Editing a nanobody against an HTH cro/C1-type domain protein

The target is an HTH cro/C1-type domain-containing protein, or possibly one domain of it, where HTH stands for helix-turn-helix.

Target sequence: MTEQFSRWDSAEYLKTEEDMANYLDACMEEAGDDPAFIAKALGTIARARGMTQVARDAGLSRESLYRALSGEGNPEFGTILKVVKALGLKLHAST

Starting nanobody: QVQLQESGGGLVQAGGSLRLSCAASGNIRKLLGIGWYRQAPGKEREFVAAIIIAGFTNYADSVKGRFTISRDNAKNTVYLQMNSLKPEDTAVYYCASEGGEYWGQGTQVTVSS

Modelled complex:
């Protein structure tokens, strides 16, 4: 069965900054070694915050941000750090 | 590459309860969430409930307070607990991944008055 139906978007569930951080943490636990997966997770958070504003804060064009977070490329780590900062997130290490 | 399989449908009296299961298999490492949809005869398929990674949930207004969605990560299974069932809940219930990339085959729920 390949019919298209109305779809839900994970971004709709992310209302607060805490939601967004918890979402990223869960994605990191699930497949944090997969750059495409994590880029798409950041894309979900960016949609929840507003893609235009996130692009502006990251110093990227909207097209560059979309492409970087689509999961279809391999964005440079520097780009990922700009996005993380623009989303208001801080990275921490734990064991 | 992901297979979704519903179970737990059947015939139940109004006011009764059923629990549907959606078992996920295959390449599920990156499966971010599972939602339930339903389609009654002659109607469009409609959203019922979803649960995503980190445990966030959402429900259609028509089922809030009666249905509860949950996930057992050890079994890779999502459950839909349906209480206080009404005849208007009669439908084929489908589980689907986020974005509708993968769908189950559906399970019939019939609520008799």
């Amino acid at each position: 069965m390949t019919e298209q139906f109305s779809r839900w978007d994970s971004a709709e569930y992310l209302k607060t900054e805490e939601d967004m951080a918890n979402y990223l943490d869960a994605c990191m636990e699930e497949a944090g070694d997969d750059p495409a997966f994590i880029a798409k997770a950041l894309g979900t958070i960016a949609r929840a915050r507003g893609m235009t504003q996130v692009a502006r804060d990251a110093g990227l064009s909207r097209e560059s941000l979309y492409r970087a977070l689509s999961g279809e490329g391999n964005p440079e780590f520097g780009t990922i750090l700009k996005v993380v900062k623009a989303l208001g997130l801080k990275l921490h290490a734990s064991t | 590459q992901v297979q979704l399989q519903e179970s737990g449908g059947g015939l139940v009296q109004a006011g009764g309860s059923l629990r549907l299961s959606c078992a996920a298999s295959g390449n599920i490492r990156k499966l971010l969430g599972i939602g339930w949809y339903r389609q009654a005869p002659g109607k469009e398929r409609e959203f019922v409930a979803a649960i995503i990674i980190a445990g966030f949930t959402n429900y259609a207004d028509s089922v809030k307070g009666r249905f509860t969605i949950s996930r057992d990560n050890a079994k890779n299974t999502v459950y839909l607990q349906m209480n206080s069932l009404k005849p208007e809940d009669t439908a084929v219930y489908y589980c689907a991944s986020e974005g509708g990339e993968y769908w189950g085959q559906g399970t019939q729920v019939t609520v008799s008055s």

The site combines loop residues, including the target's Phe5, Arg7, Trp8, Asp33 and Asp34, with helical ones, including Ser10, Tyr13, Tyr23, Glu30, Phe37 and Lys40. Nanobody numbering is sequential, and every edit is in the nanobody. All structures and binding outcomes here are computed predictions, not measurements. The running best begins as the starting nanobody.

1. Claim: the I28L/E98D candidate is predicted to bind better than the running best. Agree or disagree? Result: Disagree; it is predicted to bind worse. In the starting binder, Ile28 of CDR1 only grazes target Glu30, while Glu98 of CDR3 lies against target Trp8 and hydrogen-bonds to Ser10. The candidate cannot be placed reliably, so its contacts are unknown and neither edit can be singled out.

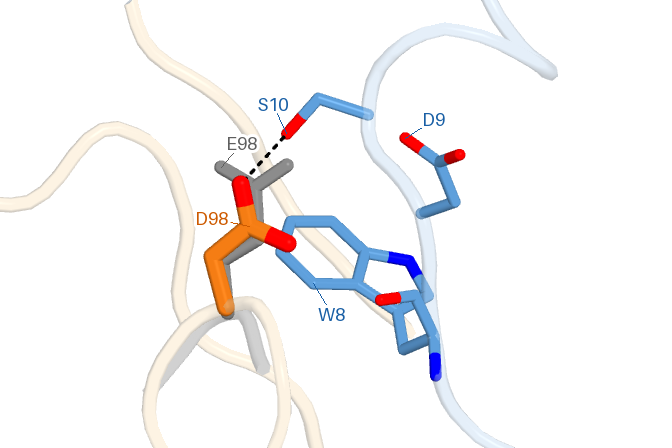
E98D beside target Trp8, Asp9 and Ser10, with the old side chain gray, the new one orange and target residues blue. Only one of the repeated predictions is pictured each time, with dashes for its possible hydrogen bonds; the text follows the consensus of the predictions, so the two can differ.

2. If R29S/I53V were the only difference from the running best, would predicted binding remain the same? Result: No, it would decrease. Binder Arg29, in CDR1, forms a salt bridge with target Asp33, and Ile53, in CDR2, rests on target Tyr23, Ala26, Cys27 and Glu30. Serine cannot supply that charge and valine is shorter, but without a trustworthy model of the complex the cause stays open.

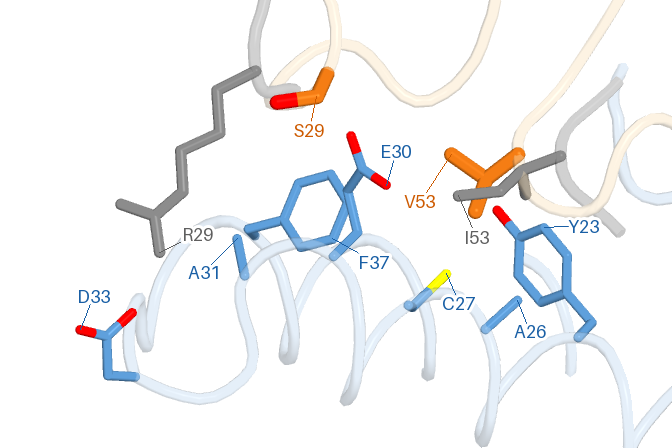
R29S and I53V with target residues including Tyr23, Cys27, Glu30 and Asp33.

3. Briefly: I34L/N58G and predicted binding? Result: Improves it greatly, and both edits are carried forward. Binder position 34, in CDR1, skims target Trp8 with either side chain. In CDR2, Asn58 presses against target Tyr13, whereas glycine hardly meets it. Binder Tyr37 gains contact with target Arg7, and binder Phe56 with target Tyr23. Removing a side chain may let the surfaces settle together, though this pair does not separate the edits.

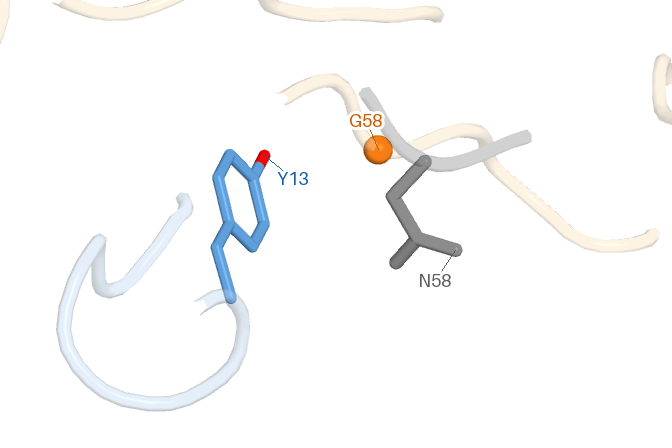
N58G beside target Tyr13.

4. Claim: the E98D candidate is predicted to bind better than the running best. Agree or disagree? Result: Disagree; it is predicted to bind far worse. Aspartate keeps the contact with target Trp8 and the hydrogen bond to Ser10, but binder Ile53 and Phe56 both lose target Tyr23. Being a carbon shorter than glutamate, it may hold its partners only by shifting the nanobody.

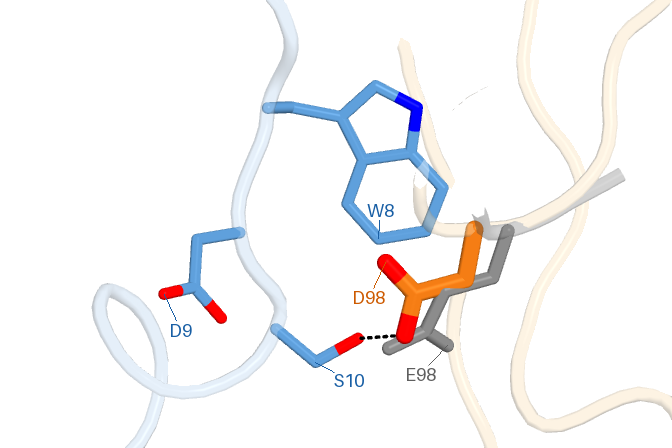
E98D with target Trp8, Asp9 and Ser10.

5. If I28F/L34F were the only difference from the running best, would predicted binding remain the same? Result: No, it would fall sharply. Binder Phe28 finds no lasting partner, and Phe34 still only skims target Trp8. Binder Lys30 no longer nestles against target Asp34 and Phe37. The bulky rings may distort CDR1 while adding little to the interface.

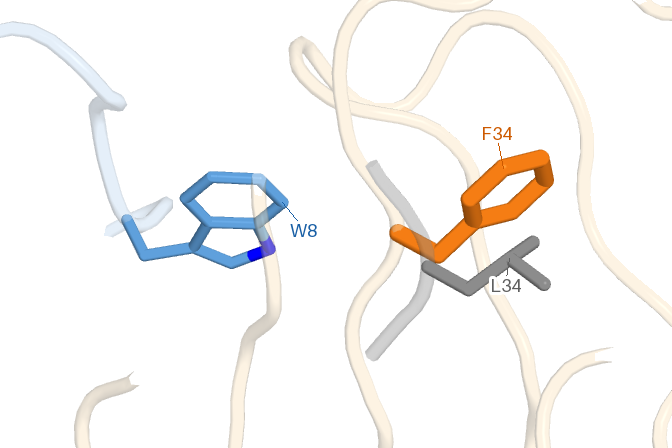
L34F near target Trp8.

6. Briefly: A54G/G99E and predicted binding? Result: Improves it, and both edits join the running best. Binder Ala54, in CDR2, lightly brushes target Asn22 and Ala26; glycine brushes only Ala26. Position 99, in CDR3, has slight contact with target Arg7 before and after. Added loop flexibility or an acid near basic target residues could help, but these contacts do not explain the gain.

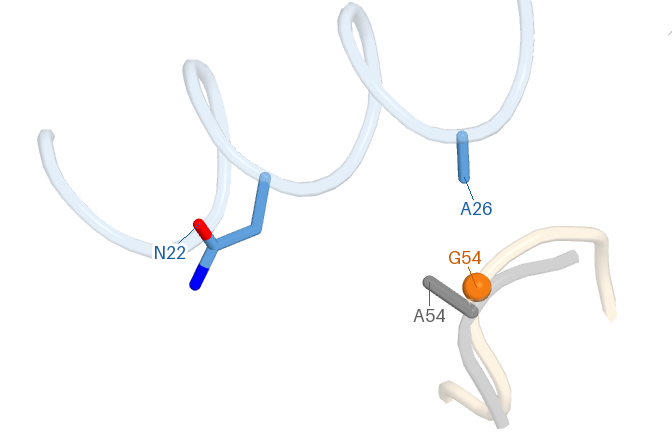
A54G near target Asn22 and Ala26.

7. Claim: the G58R candidate is predicted to bind better than the running best. Agree or disagree? Result: Disagree; it is predicted to bind far worse. Binder Arg58 adds a salt bridge to target Glu12 and leans on Tyr13, yet binder Tyr37 loses target Arg7 and a hydrogen bond to the Trp8 backbone. A side chain here may wedge the nanobody out of position, costing more than the charge pair returns.

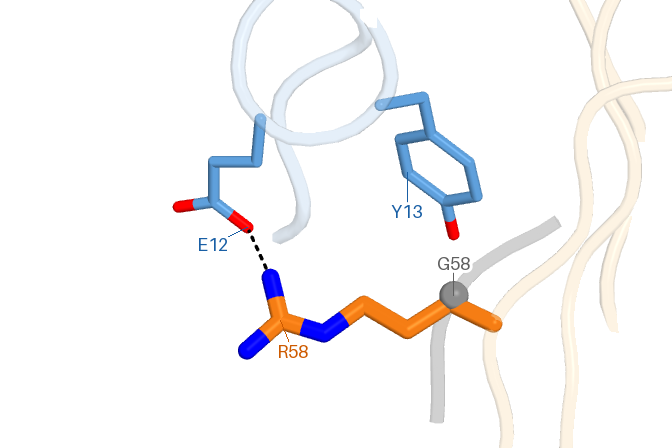
G58R with target Glu12 and Tyr13.

8. If I53V/G58T were the only difference from the running best, would predicted binding remain the same? Result: No, it would drop a long way. Binder Val53 keeps target Ala26 and Cys27 but gives up Glu30 and Phe37. Thr58 meets target Tyr13, and binder Tyr37 again loses target Arg7. The echo of candidate 7 casts suspicion on position 58, without isolating it.

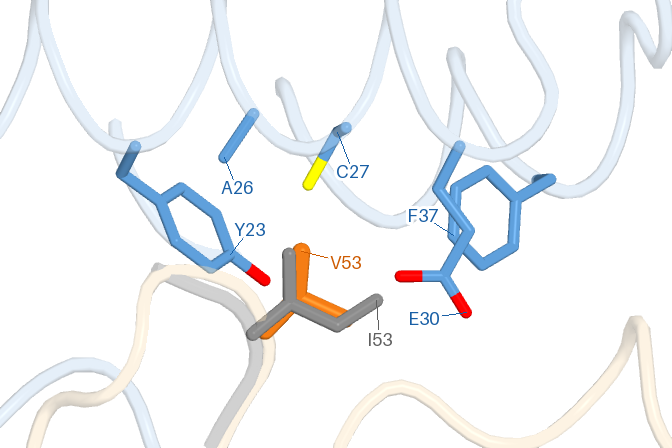
I53V with target Tyr23, Ala26, Cys27, Glu30 and Phe37.

9. Briefly: L32Q/G58S and predicted binding? Result: Impairs it. Binder Leu32, in CDR1, lies against target Phe37 and Lys40. Glutamine trades that nonpolar contact for hydrogen bonds to target Tyr23, Thr44 and the Lys40 backbone. Ser58 sits against target Tyr13, and binder Tyr37 once more loses target Arg7. Either edit could be responsible.

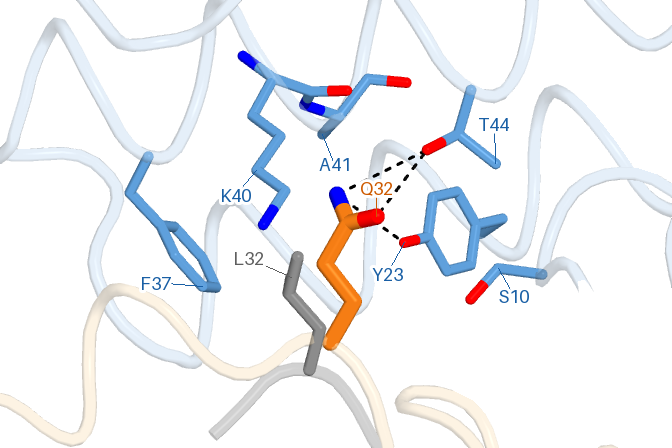
L32Q with target residues including Tyr23, Phe37, Lys40 and Thr44.

10. Claim: the G58S candidate is predicted to bind better than the running best. Agree or disagree? Result: Disagree; it is predicted to bind far worse. Serine contacts target Tyr13, while the binder's framework residues Tyr37 and Arg45 lose target Arg7 and Phe5, respectively. Even a small side chain seems too much here. Candidate 9 loses less, so L32Q may partly compensate, although it is not tested alone.

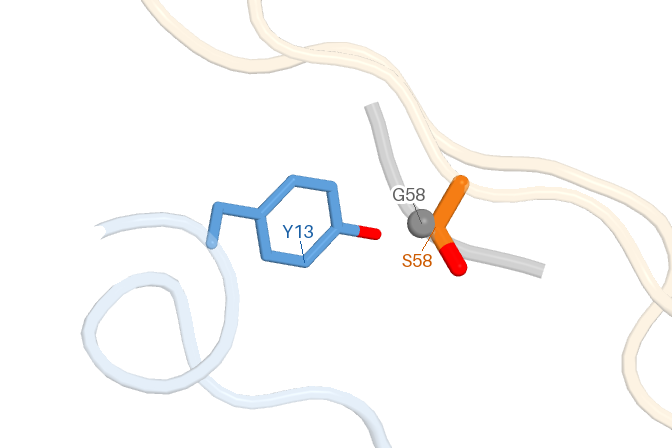
G58S beside target Tyr13.

11. If I52L/G58N were the only difference from the running best, would predicted binding remain the same? Result: No, it would decrease greatly. Binder Leu52, in CDR2, touches target Ser10, Tyr13 and Tyr23, as isoleucine does. Asn58 returns to target Tyr13, and binder Glu98 comes close to the like-charged target Asp9. Filling position 58 is the likelier cause, but leucine's different branching may also matter.

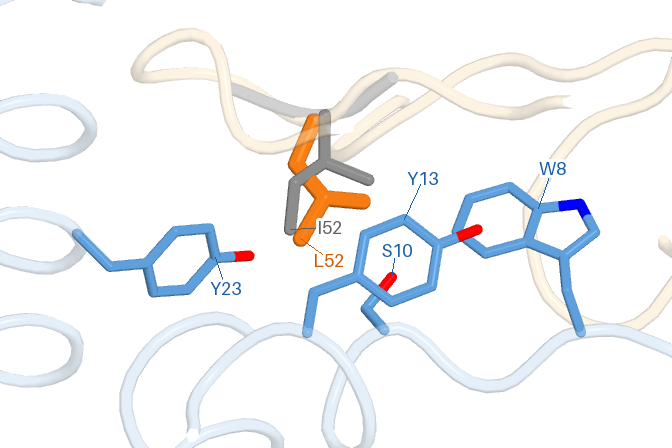
I52L with target Trp8, Ser10, Tyr13 and Tyr23.

12. Briefly: G58N/E98D and predicted binding? Result: Impairs it severely. Binder Asn58 rests on target Tyr13. Asp98 retains target Trp8 and Ser10 but approaches Asp9, where the negative charges may repel. A new backbone hydrogen bond between binder Glu99 and target Trp8 does not rescue the candidate. Both edits resemble earlier losses.

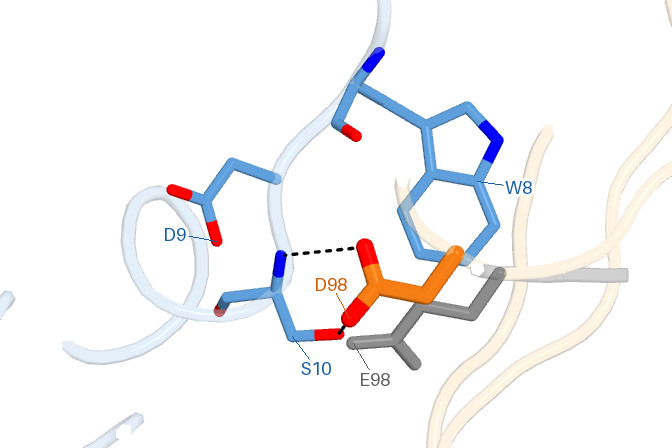
E98D beside target Trp8, Asp9 and Ser10.

13. Claim: the F56S/G58P candidate is predicted to bind better than the running best. Agree or disagree? Result: Disagree; it is predicted to bind far worse. Binder Phe56, in CDR2, spans target Leu14, Asp19 and Tyr23, whereas serine merely grazes Tyr13. Pro58 contacts target Tyr13 and restricts the backbone. Losing the ring's broad nonpolar surface and losing glycine could each contribute.

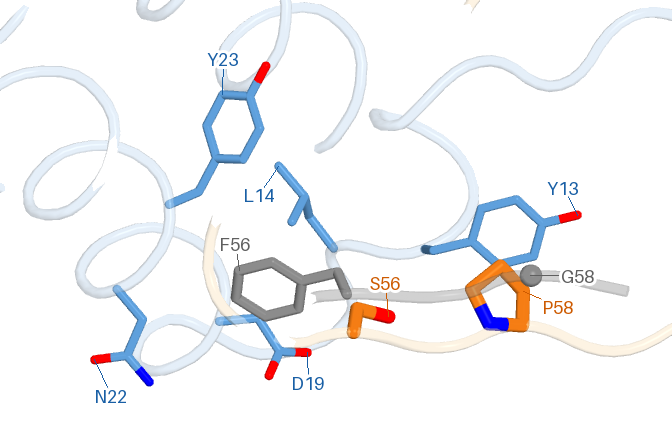
F56S and G58P with target Tyr13, Leu14, Asp19, Asn22 and Tyr23.

14. If G33Y/I52K were the only difference from the running best, would predicted binding remain the same? Result: No, it would fall steeply. Binder Gly33, in CDR1, sits at the edge of target Trp8, and Ile52 fits against target Ser10, Tyr13 and Tyr23. No dependable binding arrangement emerges. Tyrosine may crowd the site, and lysine may bury a charge among aromatic rings.

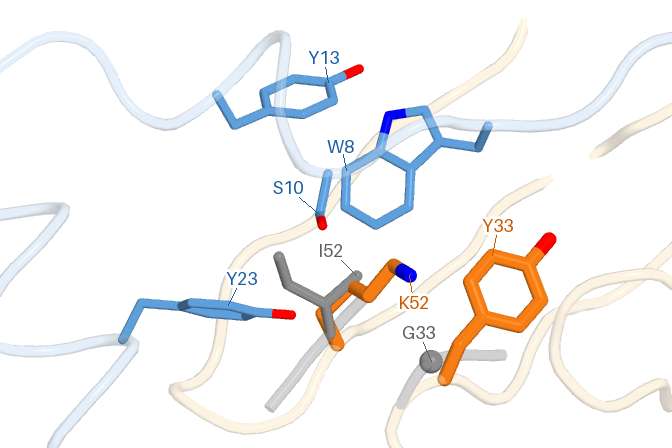
G33Y and I52K with target Trp8, Ser10, Tyr13 and Tyr23.

15. Briefly: T57M/S97W and predicted binding? Result: Impairs it greatly. Despite their added bulk, binder Met57 in CDR2 and Trp97 in CDR3 remain marginal to target Tyr13 and Trp8, respectively. Binder Glu98 loses both target Trp8 and its hydrogen bond to Ser10, and Glu99 nears target Asp9. The neighbouring tryptophan may be pushing CDR3 out of register.

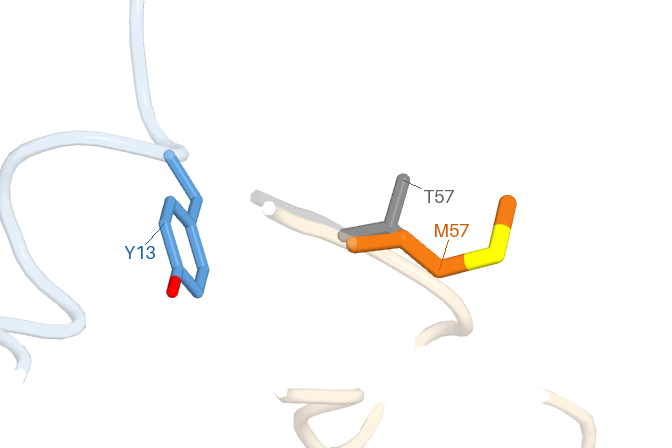
T57M near target Tyr13.

16. Claim: the I53V candidate is predicted to bind better than the running best. Agree or disagree? Result: Agree, it is predicted to bind better, and it becomes the running best. Valine keeps target Ala26 and Cys27 and releases Glu30 and Phe37. The smaller side chain may sit more comfortably against this helix, though the contacts alone do not explain the gain. The losses in candidates 2 and 8 now point toward R29S and G58T, although candidate 2 has a different background.

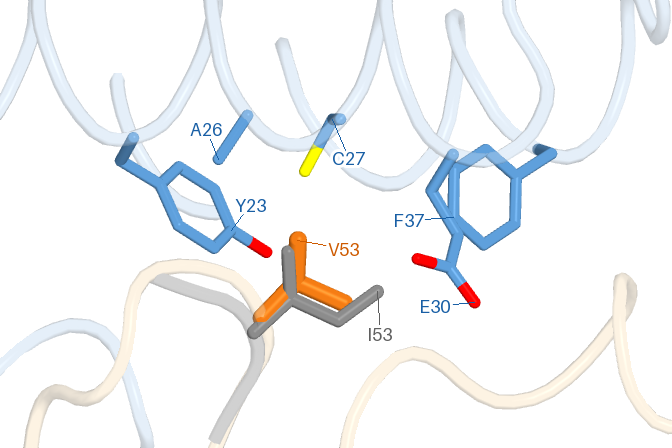
I53V beside target Tyr23, Ala26, Cys27, Glu30 and Phe37.

17. If G58N were the only difference from the running best, would predicted binding remain the same? Result: No, it would decrease sharply. The original asparagine regains target Tyr13, but binder Tyr37 loses target Arg7 and binder Lys30 loses its salt bridge to target Asp34. This isolated reversal supports glycine as a major source of the gain in candidate 3.

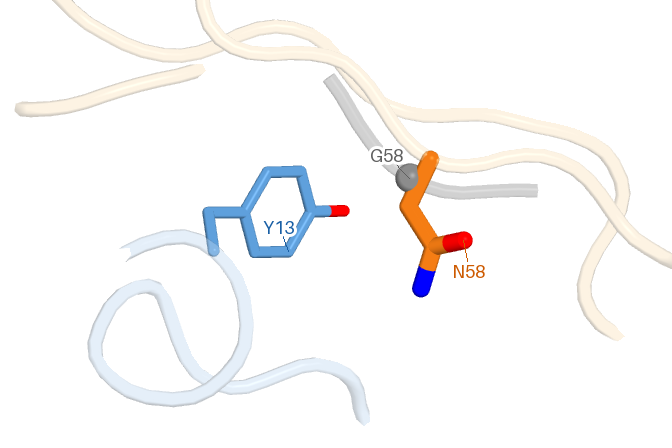
G58N beside target Tyr13.

18. Briefly: A50K/G100Y and predicted binding? Result: Impairs it heavily. Binder Ala50, in CDR2, tucks against target Trp8 and Tyr13, while Gly100, in CDR3, just brushes target Arg7. The candidate's placement is too uncertain to read contacts from. A long, charged lysine plausibly cannot fit between the rings, but tyrosine could also disturb CDR3.

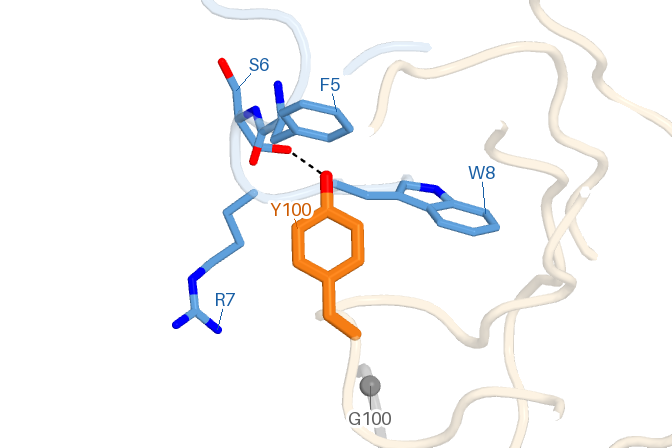
G100Y with target Phe5, Ser6, Arg7 and Trp8.

19. Claim: the E99L/G100D candidate is predicted to bind better than the running best. Agree or disagree? Result: Disagree; it is predicted to bind far worse. In the running best, binder Glu99 forms a salt bridge with target Lys40 and a backbone hydrogen bond to Arg7. Leucine instead bonds backbone to backbone with target Trp8 and touches Asp9. Binder Asp100 meets target Arg7, while binder Tyr37 loses target Phe5 and Arg7. Moving the acid along the loop apparently fails to replace the lost charge pair, though the edits are not separated.

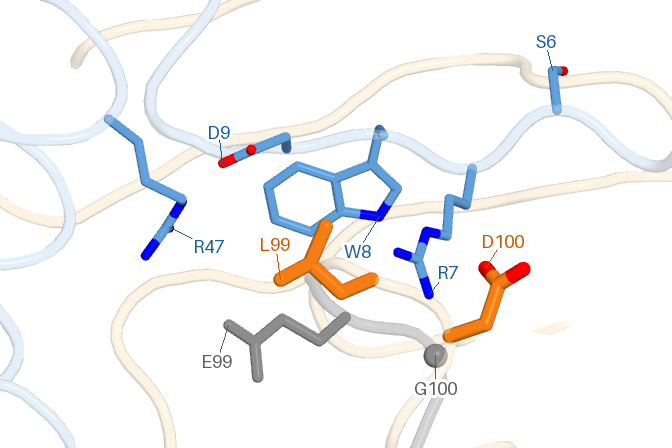
E99L and G100D with target residues including Arg7, Trp8 and Asp9, the old binder overlaid on the new pose.

The overall best is candidate 16, carrying I34L/I53V/A54G/N58G/G99E. It is predicted to bind far better than the start, with a confidently modelled interface.

Final nanobody: QVQLQESGGGLVQAGGSLRLSCAASGNIRKLLGLGWYRQAPGKEREFVAAIIVGGFTGYADSVKGRFTISRDNAKNTVYLQMNSLKPEDTAVYYCASEEGEYWGQGTQVTVSS

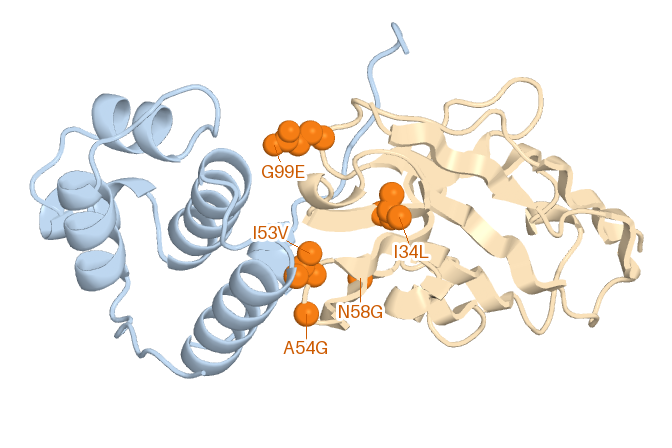
The final complex, with the target pale blue, the binder pale orange and side chains that differ from the start as orange spheres.

The predictions favor a binder that covers the target's aromatic residues closely. The binder's framework residues Tyr37, Arg45, Phe47 and Trp103 together enclose target Phe5 and Trp8. CDR2 supplies a small Ala50 against target Trp8 and Tyr13, a nonpolar Ile52 against Tyr13 and Tyr23, a compact Val53 against Ala26 and Cys27, and an aromatic Phe56 across Leu14 and Tyr23. Binder Leu32 covers target Phe37, although a polar glutamine there remains an open possibility.

Complementary charges complete the modelled interface: binder Arg29, Lys30, Arg71 and Glu99 pair with target Asp33, Asp34, Glu30 and Lys40, respectively. At binder position 98, beside target Ser10, glutamate is favored over aspartate.

The clearest preference is for glycine at binder position 58, since every replacement tried lowers predicted binding despite adding contact with target Tyr13. With less certainty, because the edits come in pairs, the predictions also argue against lysine at binder positions 50 and 52, a small residue at 56, and large rings at 28, 33, 34, 97 and 100.